# Shaping a minibinder for a bacterial hydrogenase maturation protease

A cysteine sits on a helix of our target, a bacterial hydrogenase maturation protease, in a site it shares with phenylalanines, leucines and two glutamates. Facing it is a 76-residue minibinder. All structures here are modelled, and every verdict on binding is a prediction drawn from them, with nothing measured.

Here is the target: MRLDDFDNDSCLIYGIGNVGRQDDGLGWAFVDWLQALGLCSSSEMQRGYQLLLEDAELISNKKRVLFVDSTKEASVESFTLGRPTPRMDFTFTSHAISIPAIMATCQQCFQRLPEVYVLAIRGYEFGLAMGLTPAAQRNLDGATAHLRGEHWL

And here is the starting binder: EEPFSLNLEDPKPGSDDRLIVVAQYVDDPDRPPRYILTLRANGHVRIHTIEAKDRSTASVIREIISYIRDFRRRYF

Backbone model:
Amino acid sequence: MRLDDFDNDSCLIYGIGNVGRQDDGLGWAFVDWLQALGLCSSSEMQRGYQLLLEDAELISNKKRVLFVDSTKEASVESFTLGRPTPRMDFTFTSHAISIPAIMATCQQCFQRLPEVYVLAIRGYEFGLAMGLTPAAQRNLDGATAHLRGEHWL
Amino acid sequence: EEPFSLNLEDPKPGSDDRLIVVAQYVDDPDRPPRYILTLRANGHVRIHTIEAKDRSTASVIREIISYIRDFRRRYF
Repeated sequence: MRLDDFDNDSCLIYGIGNVGRQDDGLGWAFVDWLQALGLCSSSEMQRGYQLLLEDAELISNKKRVLFVDSTKEASVESFTLGRPTPRMDFTFTSHAISIPAIMATCQQCFQRLPEVYVLAIRGYEFGLAMGLTPAAQRNLDGATAHLRGEHWL
Repeated sequence: EEPFSLNLEDPKPGSDDRLIVVAQYVDDPDRPPRYILTLRANGHVRIHTIEAKDRSTASVIREIISYIRDFRRRYF
């Protein structure tokens, strides 16, 4: 998956997180980076604190969706890029709805499912403050370089 | 189809405001089965009764989404 794959009006790039919580701002920072450089300008771009149930309808009208979020998982050294599968629990008991649940809702309620990708960027500090840690910034830079086809051999 | 429940809390960035979405299945002996949808934000509350008899989970969720969009447009 490359950034050019998202440069059309049937795509959505959706940054998730809370910019007031340091590295939880990584998803929004990714979208800010795209907009600052004029990349993927044909794509719809969305920022959100967390997913909303009505996002299932939003993505049902898209061909391809990129979700960008932070991760605290120590097993992720820098970033991961993956394709989640739909999974609906018919007993919704979570305070926040997950990407697999949104996909399942999209599929069942709107009979469409876009190609969904998740870019998870490793973050380290999530306290009440603005701005990414230097390590989180390096992981964002690594992710952006990878998606532009810049490699280190 | 098995009944479901929702208990979602959608915070507003930079604010203490939250949209609370609760849907609860109710099946009394004296009344048809239904979902009670409670939407709450910014001091506003809306309660909707959604029929469940002979309805698919998908159709109920679509109606819930419609109520959420309308509530958010008005109050959030």

The binder's first strand forms backbone hydrogen bonds with target F92, H95 and Q50. Its helix lies across target L53, C109 and F110, and sends R69 and R72 into salt bridges with target E57 and E54. Each candidate is built on the best design so far, the incumbent, and judged against it.

## P11R

We begin with P11R, which is expected to make a stronger binder. Proline on the binder's first strand rests against target Y49 and Q50. Arginine keeps the Y49 contact, adds a hydrogen bond to it, and bonds to Q50 through its backbone. Unlike proline, it has a backbone NH to donate, which may be part of the benefit. Binder I61 also reaches target F90, and this candidate becomes the incumbent.

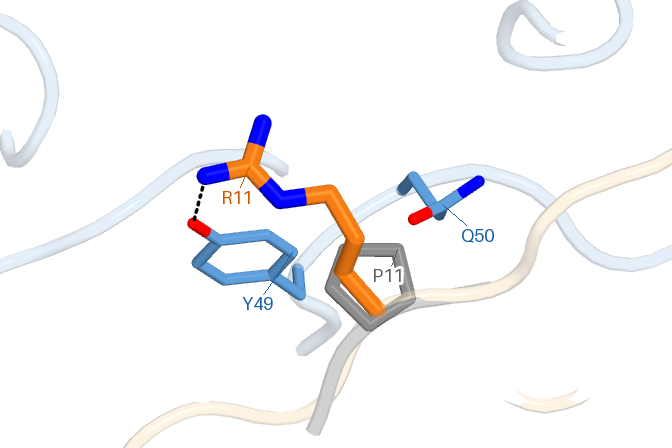
P11R beside target Y49 and Q50, with the old side chain gray, the new one orange and target residues blue. These views use one predicted model apiece and draw its polar contacts as dashes; the text goes by what most predictions agree on, which may be fewer bonds.

## R62A

On the binder's helix, R62A is computed to be strongly unfavorable. Arginine lies against target C109 and F110 and hydrogen-bonds to the C109 backbone. Alanine holds no steady contact, presumably because a methyl group cannot span the gap. We keep the arginine.

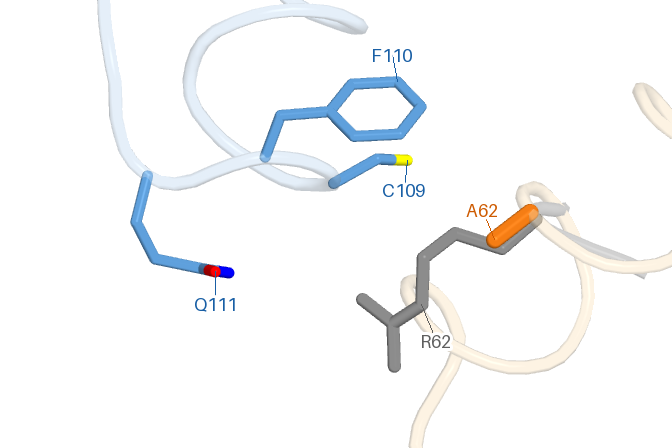
R62A with target C109, F110 and Q111.

## N7E/T57N

The candidate N7E/T57N is expected to be a stronger binder. On the binder's strand, the asparagine side chain grazes target F92, T93 and S94, while glutamate grazes S94 and H95. On its helix, position 57 gives up a faint contact with target Q108. These contacts do not explain the gain. Both changes carry forward.

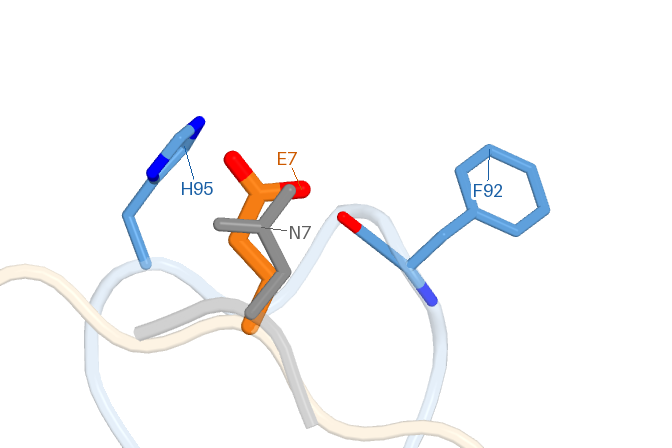
N7E near target F92 and H95.

## E7N/A58G

E7N/A58G is computed to be about neutral. The restored asparagine settles against target T93. Glycine, with no side chain, only brushes target Q108 and C109, where alanine sits against the cysteine, and binder I65 loses target F110. The changes may offset each other, or both may matter little. The incumbent stays.

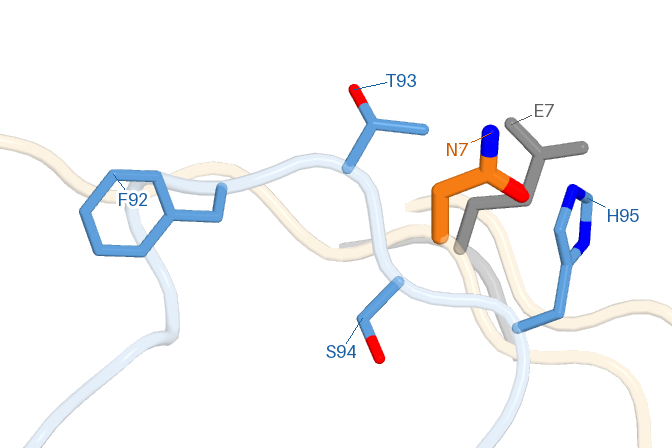
E7N alongside target F92, T93, S94 and H95.

## E7D/R62A

With E7D/R62A, we expect a weaker binder. Aspartate retains the charge at binder position 7 and, like glutamate, makes only marginal contact. A62 loses the hydrogen bond to target C109 and the contact with F110. Binder A58 gains target Q108, but binder I61 leaves target F90. R62A, already costly alone, is the likelier cause, and neither change is kept.

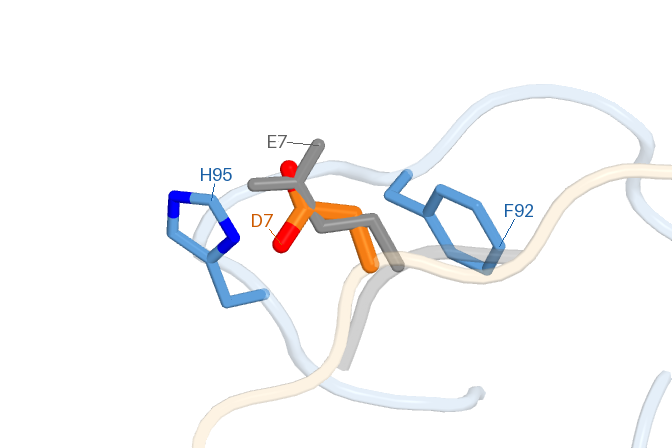
E7D near target F92 and H95.

## R11Y/R62A

The pairing R11Y/R62A is computed to be unfavorable. Tyrosine preserves the backbone hydrogen bond to target Q50, but leans on that residue instead of Y49. Binder A62 scarcely reaches target C109. A new contact between binder A58 and target Q108 apparently cannot compensate, so the incumbent holds.

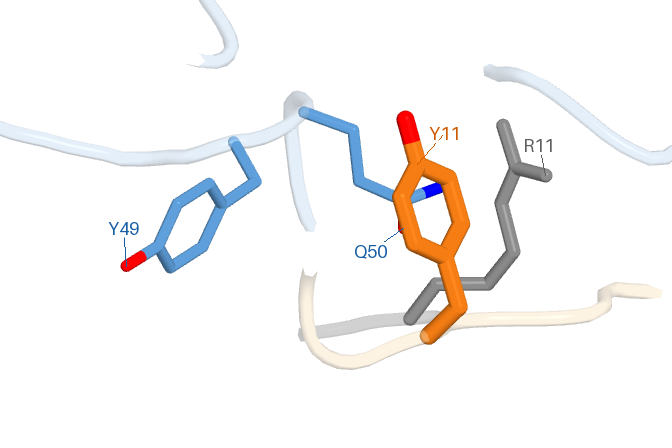
R11Y with target Y49 and Q50.

## R62N/R69A

R62N/R69A is expected to be a much weaker binder. The candidate cannot be placed reliably on the target, so we know only what is taken away: binder R62, which holds target C109 and F110, and binder R69, which pairs with target E57. Removing two helix anchors together plausibly explains the result, and both changes are dropped.

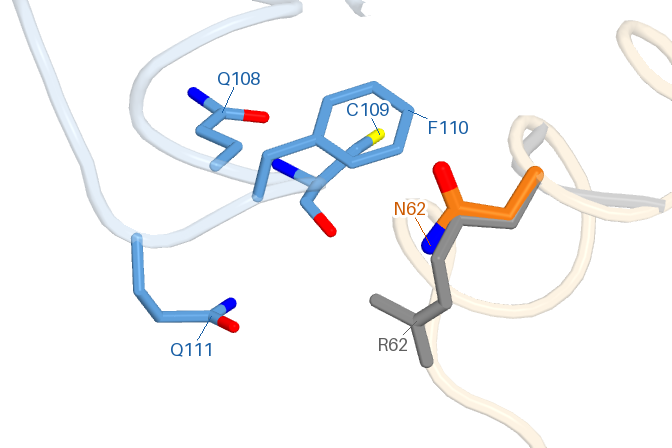
R62N, laid onto the earlier design's pose, near target Q108, C109, F110 and Q111.

## R11K/R62A

Next comes R11K/R62A, computed to be unfavorable. Lysine, long and positive like arginine, keeps both the contact with target Y49 and the backbone bond to Q50. Binder L8 shifts from target I97 to L53. The clearest loss is again at binder position 62, where alanine only skims target C109. We set this candidate aside.

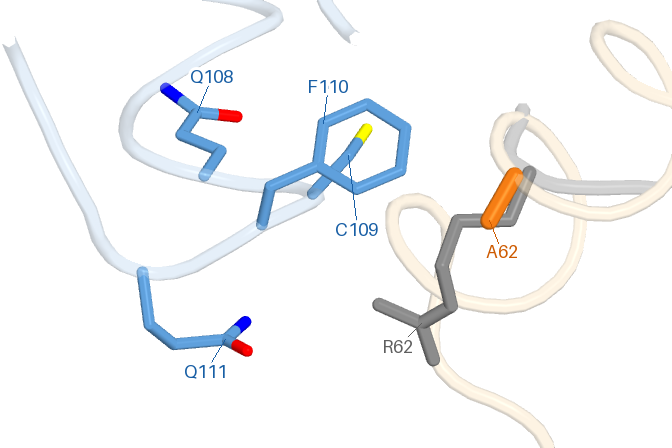
R62A facing target Q108, C109, F110 and Q111.

## A58T/I68T

Two threonines on the helix, A58T/I68T, are expected to give a weaker binder. T58 still meets target C109, but T68, smaller and more polar than isoleucine, loses most of its contact with target L53. That lost hydrophobic packing may be the cost, though the changes are not separated. Binder L8 gains target L53 and binder R69 gains target E54, yet the incumbent stands.

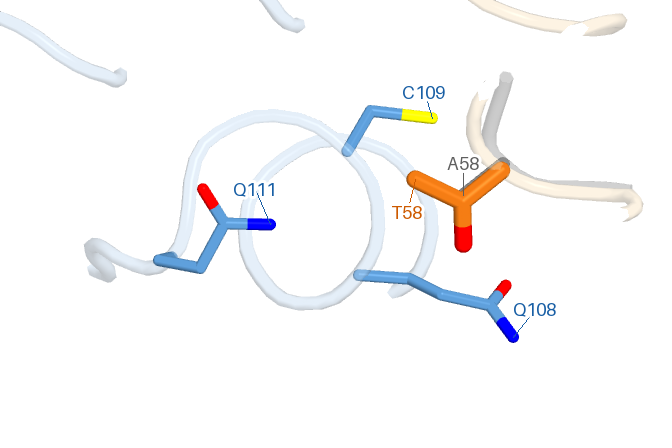
A58T beside target Q108, C109 and Q111.

## D10Q/P13A

On the strand and the loop after it, D10Q/P13A is computed to be unfavorable. Glutamine keeps target L52 and adds Q50, while alanine keeps target Y49 and adds W28. The contacts therefore offer no explanation. Losing proline might loosen the binder's loop, but that is conjecture. Neither change goes forward.

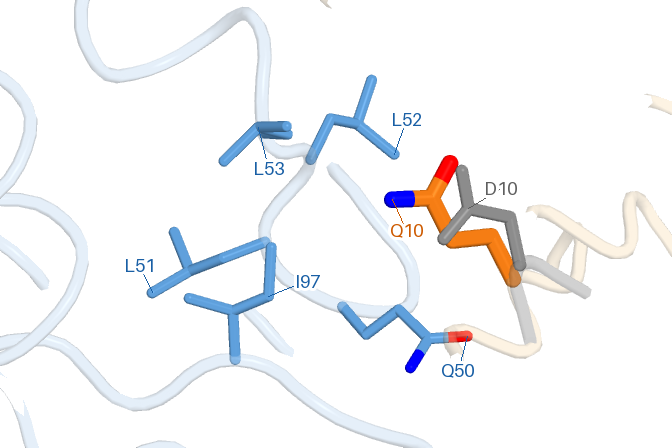
D10Q among target Q50, L51, L52, L53 and I97.

## E9T/R72I

We expect a far weaker binder from E9T/R72I, and its modelled placement is too uncertain to read. In the incumbent, E9 makes backbone hydrogen bonds to target Q50 and H95, while R72 lies on target L52 and pairs with E54. Threonine could in principle keep backbone bonds, but isoleucine cannot form a salt bridge, so suspicion leans toward R72I. The incumbent is unchanged.

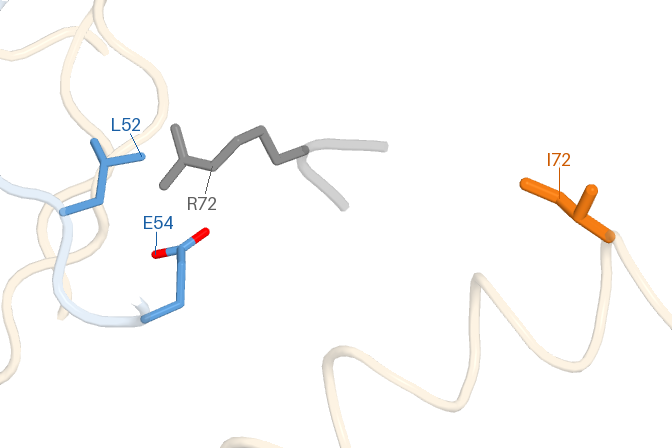
R72I, superposed on the earlier design's pose, with target L52 and E54.

## R11Y/A58T

R11Y/A58T is computed to be strongly unfavorable. Tyrosine touches and hydrogen-bonds to target Y49, but the backbone bond to Q50 disappears. Threonine contacts target Q108 as well as C109. Elsewhere, binder L6 leaves target F90 and binder P13 meets target N18. The strand may be shifting, though these contacts hardly account for so large a drop. We keep neither change.

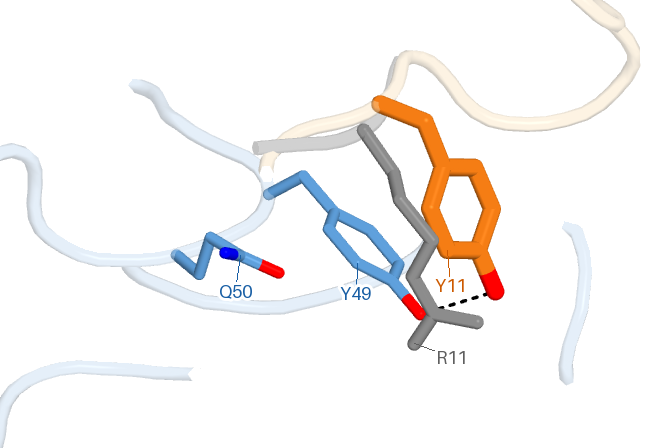
R11Y next to target Y49 and Q50.

## L8P/R72M

The candidate L8P/R72M is expected to be a much weaker binder, and no dependable complex emerges. In the incumbent, L8 rests on target I97. Proline there removes a backbone NH and could distort the strand. Methionine offers length at binder position 72, but no charge for target E54. Either could do the damage, and both are discarded.

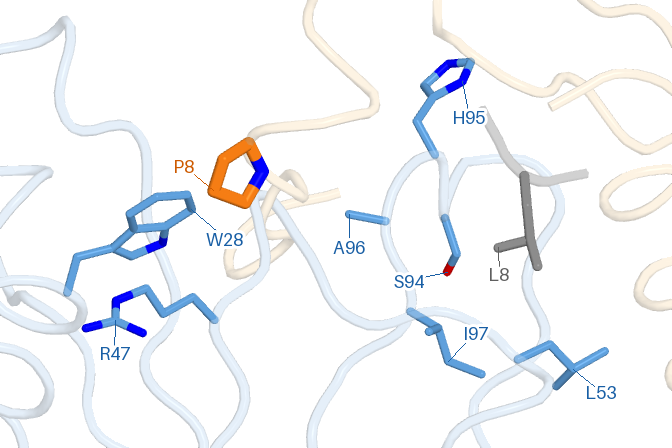
L8P, placed on the earlier design's pose, with target residues including L53, S94, H95 and I97.

## L6I/L8Q

On the same strand, L6I/L8Q is computed to be favorable. Where leucine 8 contacts target I97, glutamine lies against L52 and hydrogen-bonds to the L53 backbone and to E54. Its amide seems well suited to these polar partners. At binder position 6, isoleucine gives up target F90 and just grazes L53.

The wider interface rearranges. Binder A58, I61 and I65 gain target Q108, L53 and E57, respectively. Binder E9 and R11 lose their backbone bonds to target H95 and Q50, and binder P13 leaves target Y49. Credit belongs to the pair, which enters the incumbent.

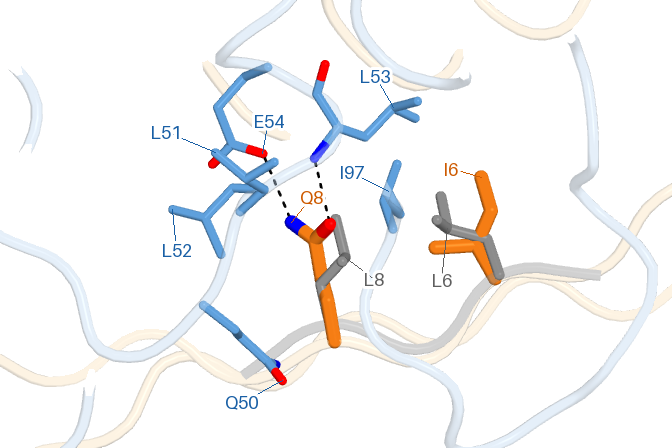
L8Q and L6I, with the old binder laid onto the new pose, near target L52, L53, E54 and I97.

## F4I/I61L

F4I/I61L is expected to yield a stronger binder. In the binder's opening loop, isoleucine keeps target F90 and adds F92. From the helix, leucine also adds F92 while retaining target L53, F90 and C109. Binder I6 now meets F92 too, binder E1 touches F90, and binder S5 pairs its backbone with that of F90. These aliphatic side chains seem to fit more closely around the target's two rings, and we adopt both changes.

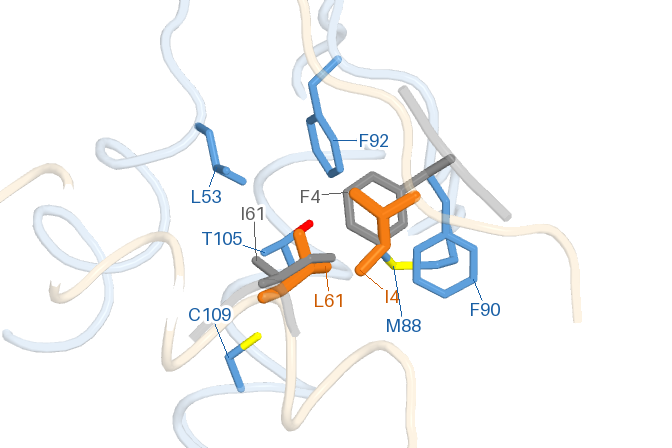
I61L and F4I with target L53, M88, F90, F92, T105 and C109.

## D10N/I20T/R62V

The triple change D10N/I20T/R62V is computed to be favorable. Asparagine keeps the contact with target L52 while removing a negative charge, which might help at a site containing glutamates. Position 20, on the binder's second strand, has no stable target contact before or after.

Valine at 62 gives up the hydrogen bond and target F110 but, unlike alanine, stays firmly against C109. That suggests covering the cysteine matters more than having arginine itself, although the other changes could be masking a cost. All three join the incumbent.

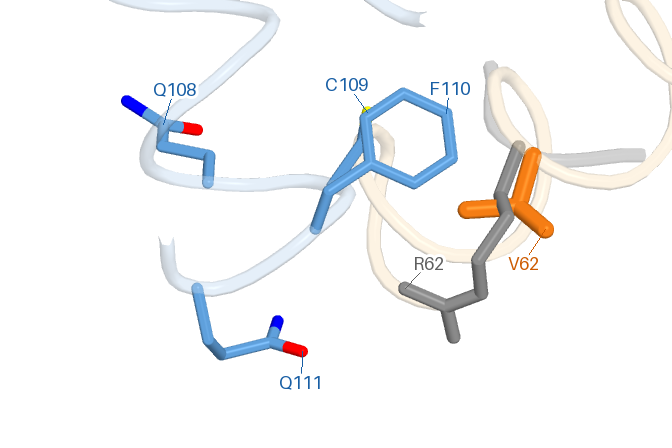
R62V beside target Q108, C109, F110 and Q111.

## I4L/R11K

I4L/R11K is expected to be a weaker binder. Leucine, branched differently from isoleucine, loses target F90 and only brushes F92. Lysine keeps target Y49. Binder E9 loses a backbone bond to target S94, while binder R72 adds packing against target E54. A poorer fit at the phenylalanines is a reasonable reading, though lysine may contribute. The incumbent remains.

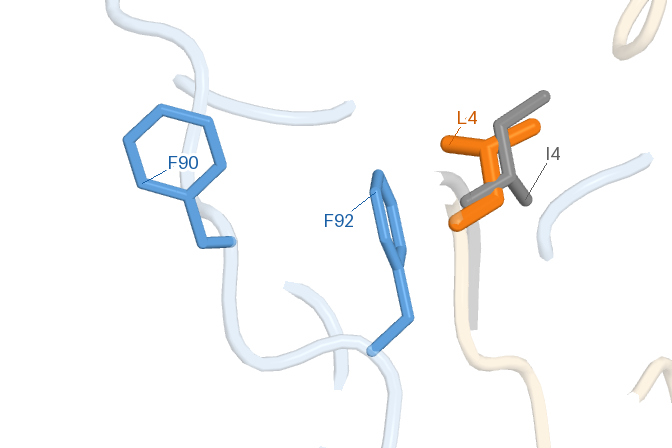
I4L with target F90 and F92.

## What this target asks of a binder

The best design overall carries F4I/L6I/N7E/L8Q/D10N/P11R/I20T/T57N/I61L/R62V. It is expected to be a much stronger binder than the start, and its interface is modelled with confidence.

Its sequence is: EEPISIEQENRKPGSDDRLTVVAQYVDDPDRPPRYILTLRANGHVRIHTIEAKDRSNASVLVEIISYIRDFRRRYF

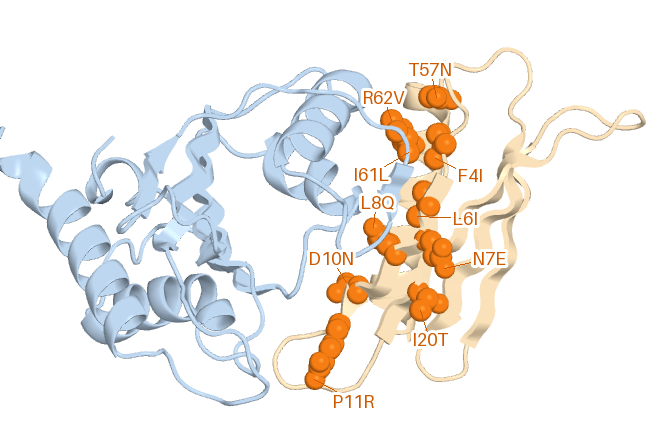
The final complex, with the target pale blue, the binder pale orange and side chains that differ from the start as orange spheres.

The predictions favor a binder strand whose backbone, at positions 5, 7 and 9, hydrogen-bonds to target F90, F92, S94 and Q50. Around the target's F90, F92 and L53, they favor branched hydrophobic side chains, here binder I4, I6, L61 and I65. At binder position 62, they favor enough bulk to rest on target C109, which valine and arginine both supply.

For the polar part of the site, the favored design offers an amide at Q8 to the target's L53 backbone and E54, positive charges at R69 and R72 to target E57 and E54, and the long side chain of R11 to target Y49.

The clearest thing the predictions disfavor is alanine at binder position 62. They also count against candidates with uncharged residues at 69 or 72, proline at 8, tyrosine at 11, threonine at 58 or 68, or leucine at 4. Each of those appears only alongside another change, so its individual cost remains an inference.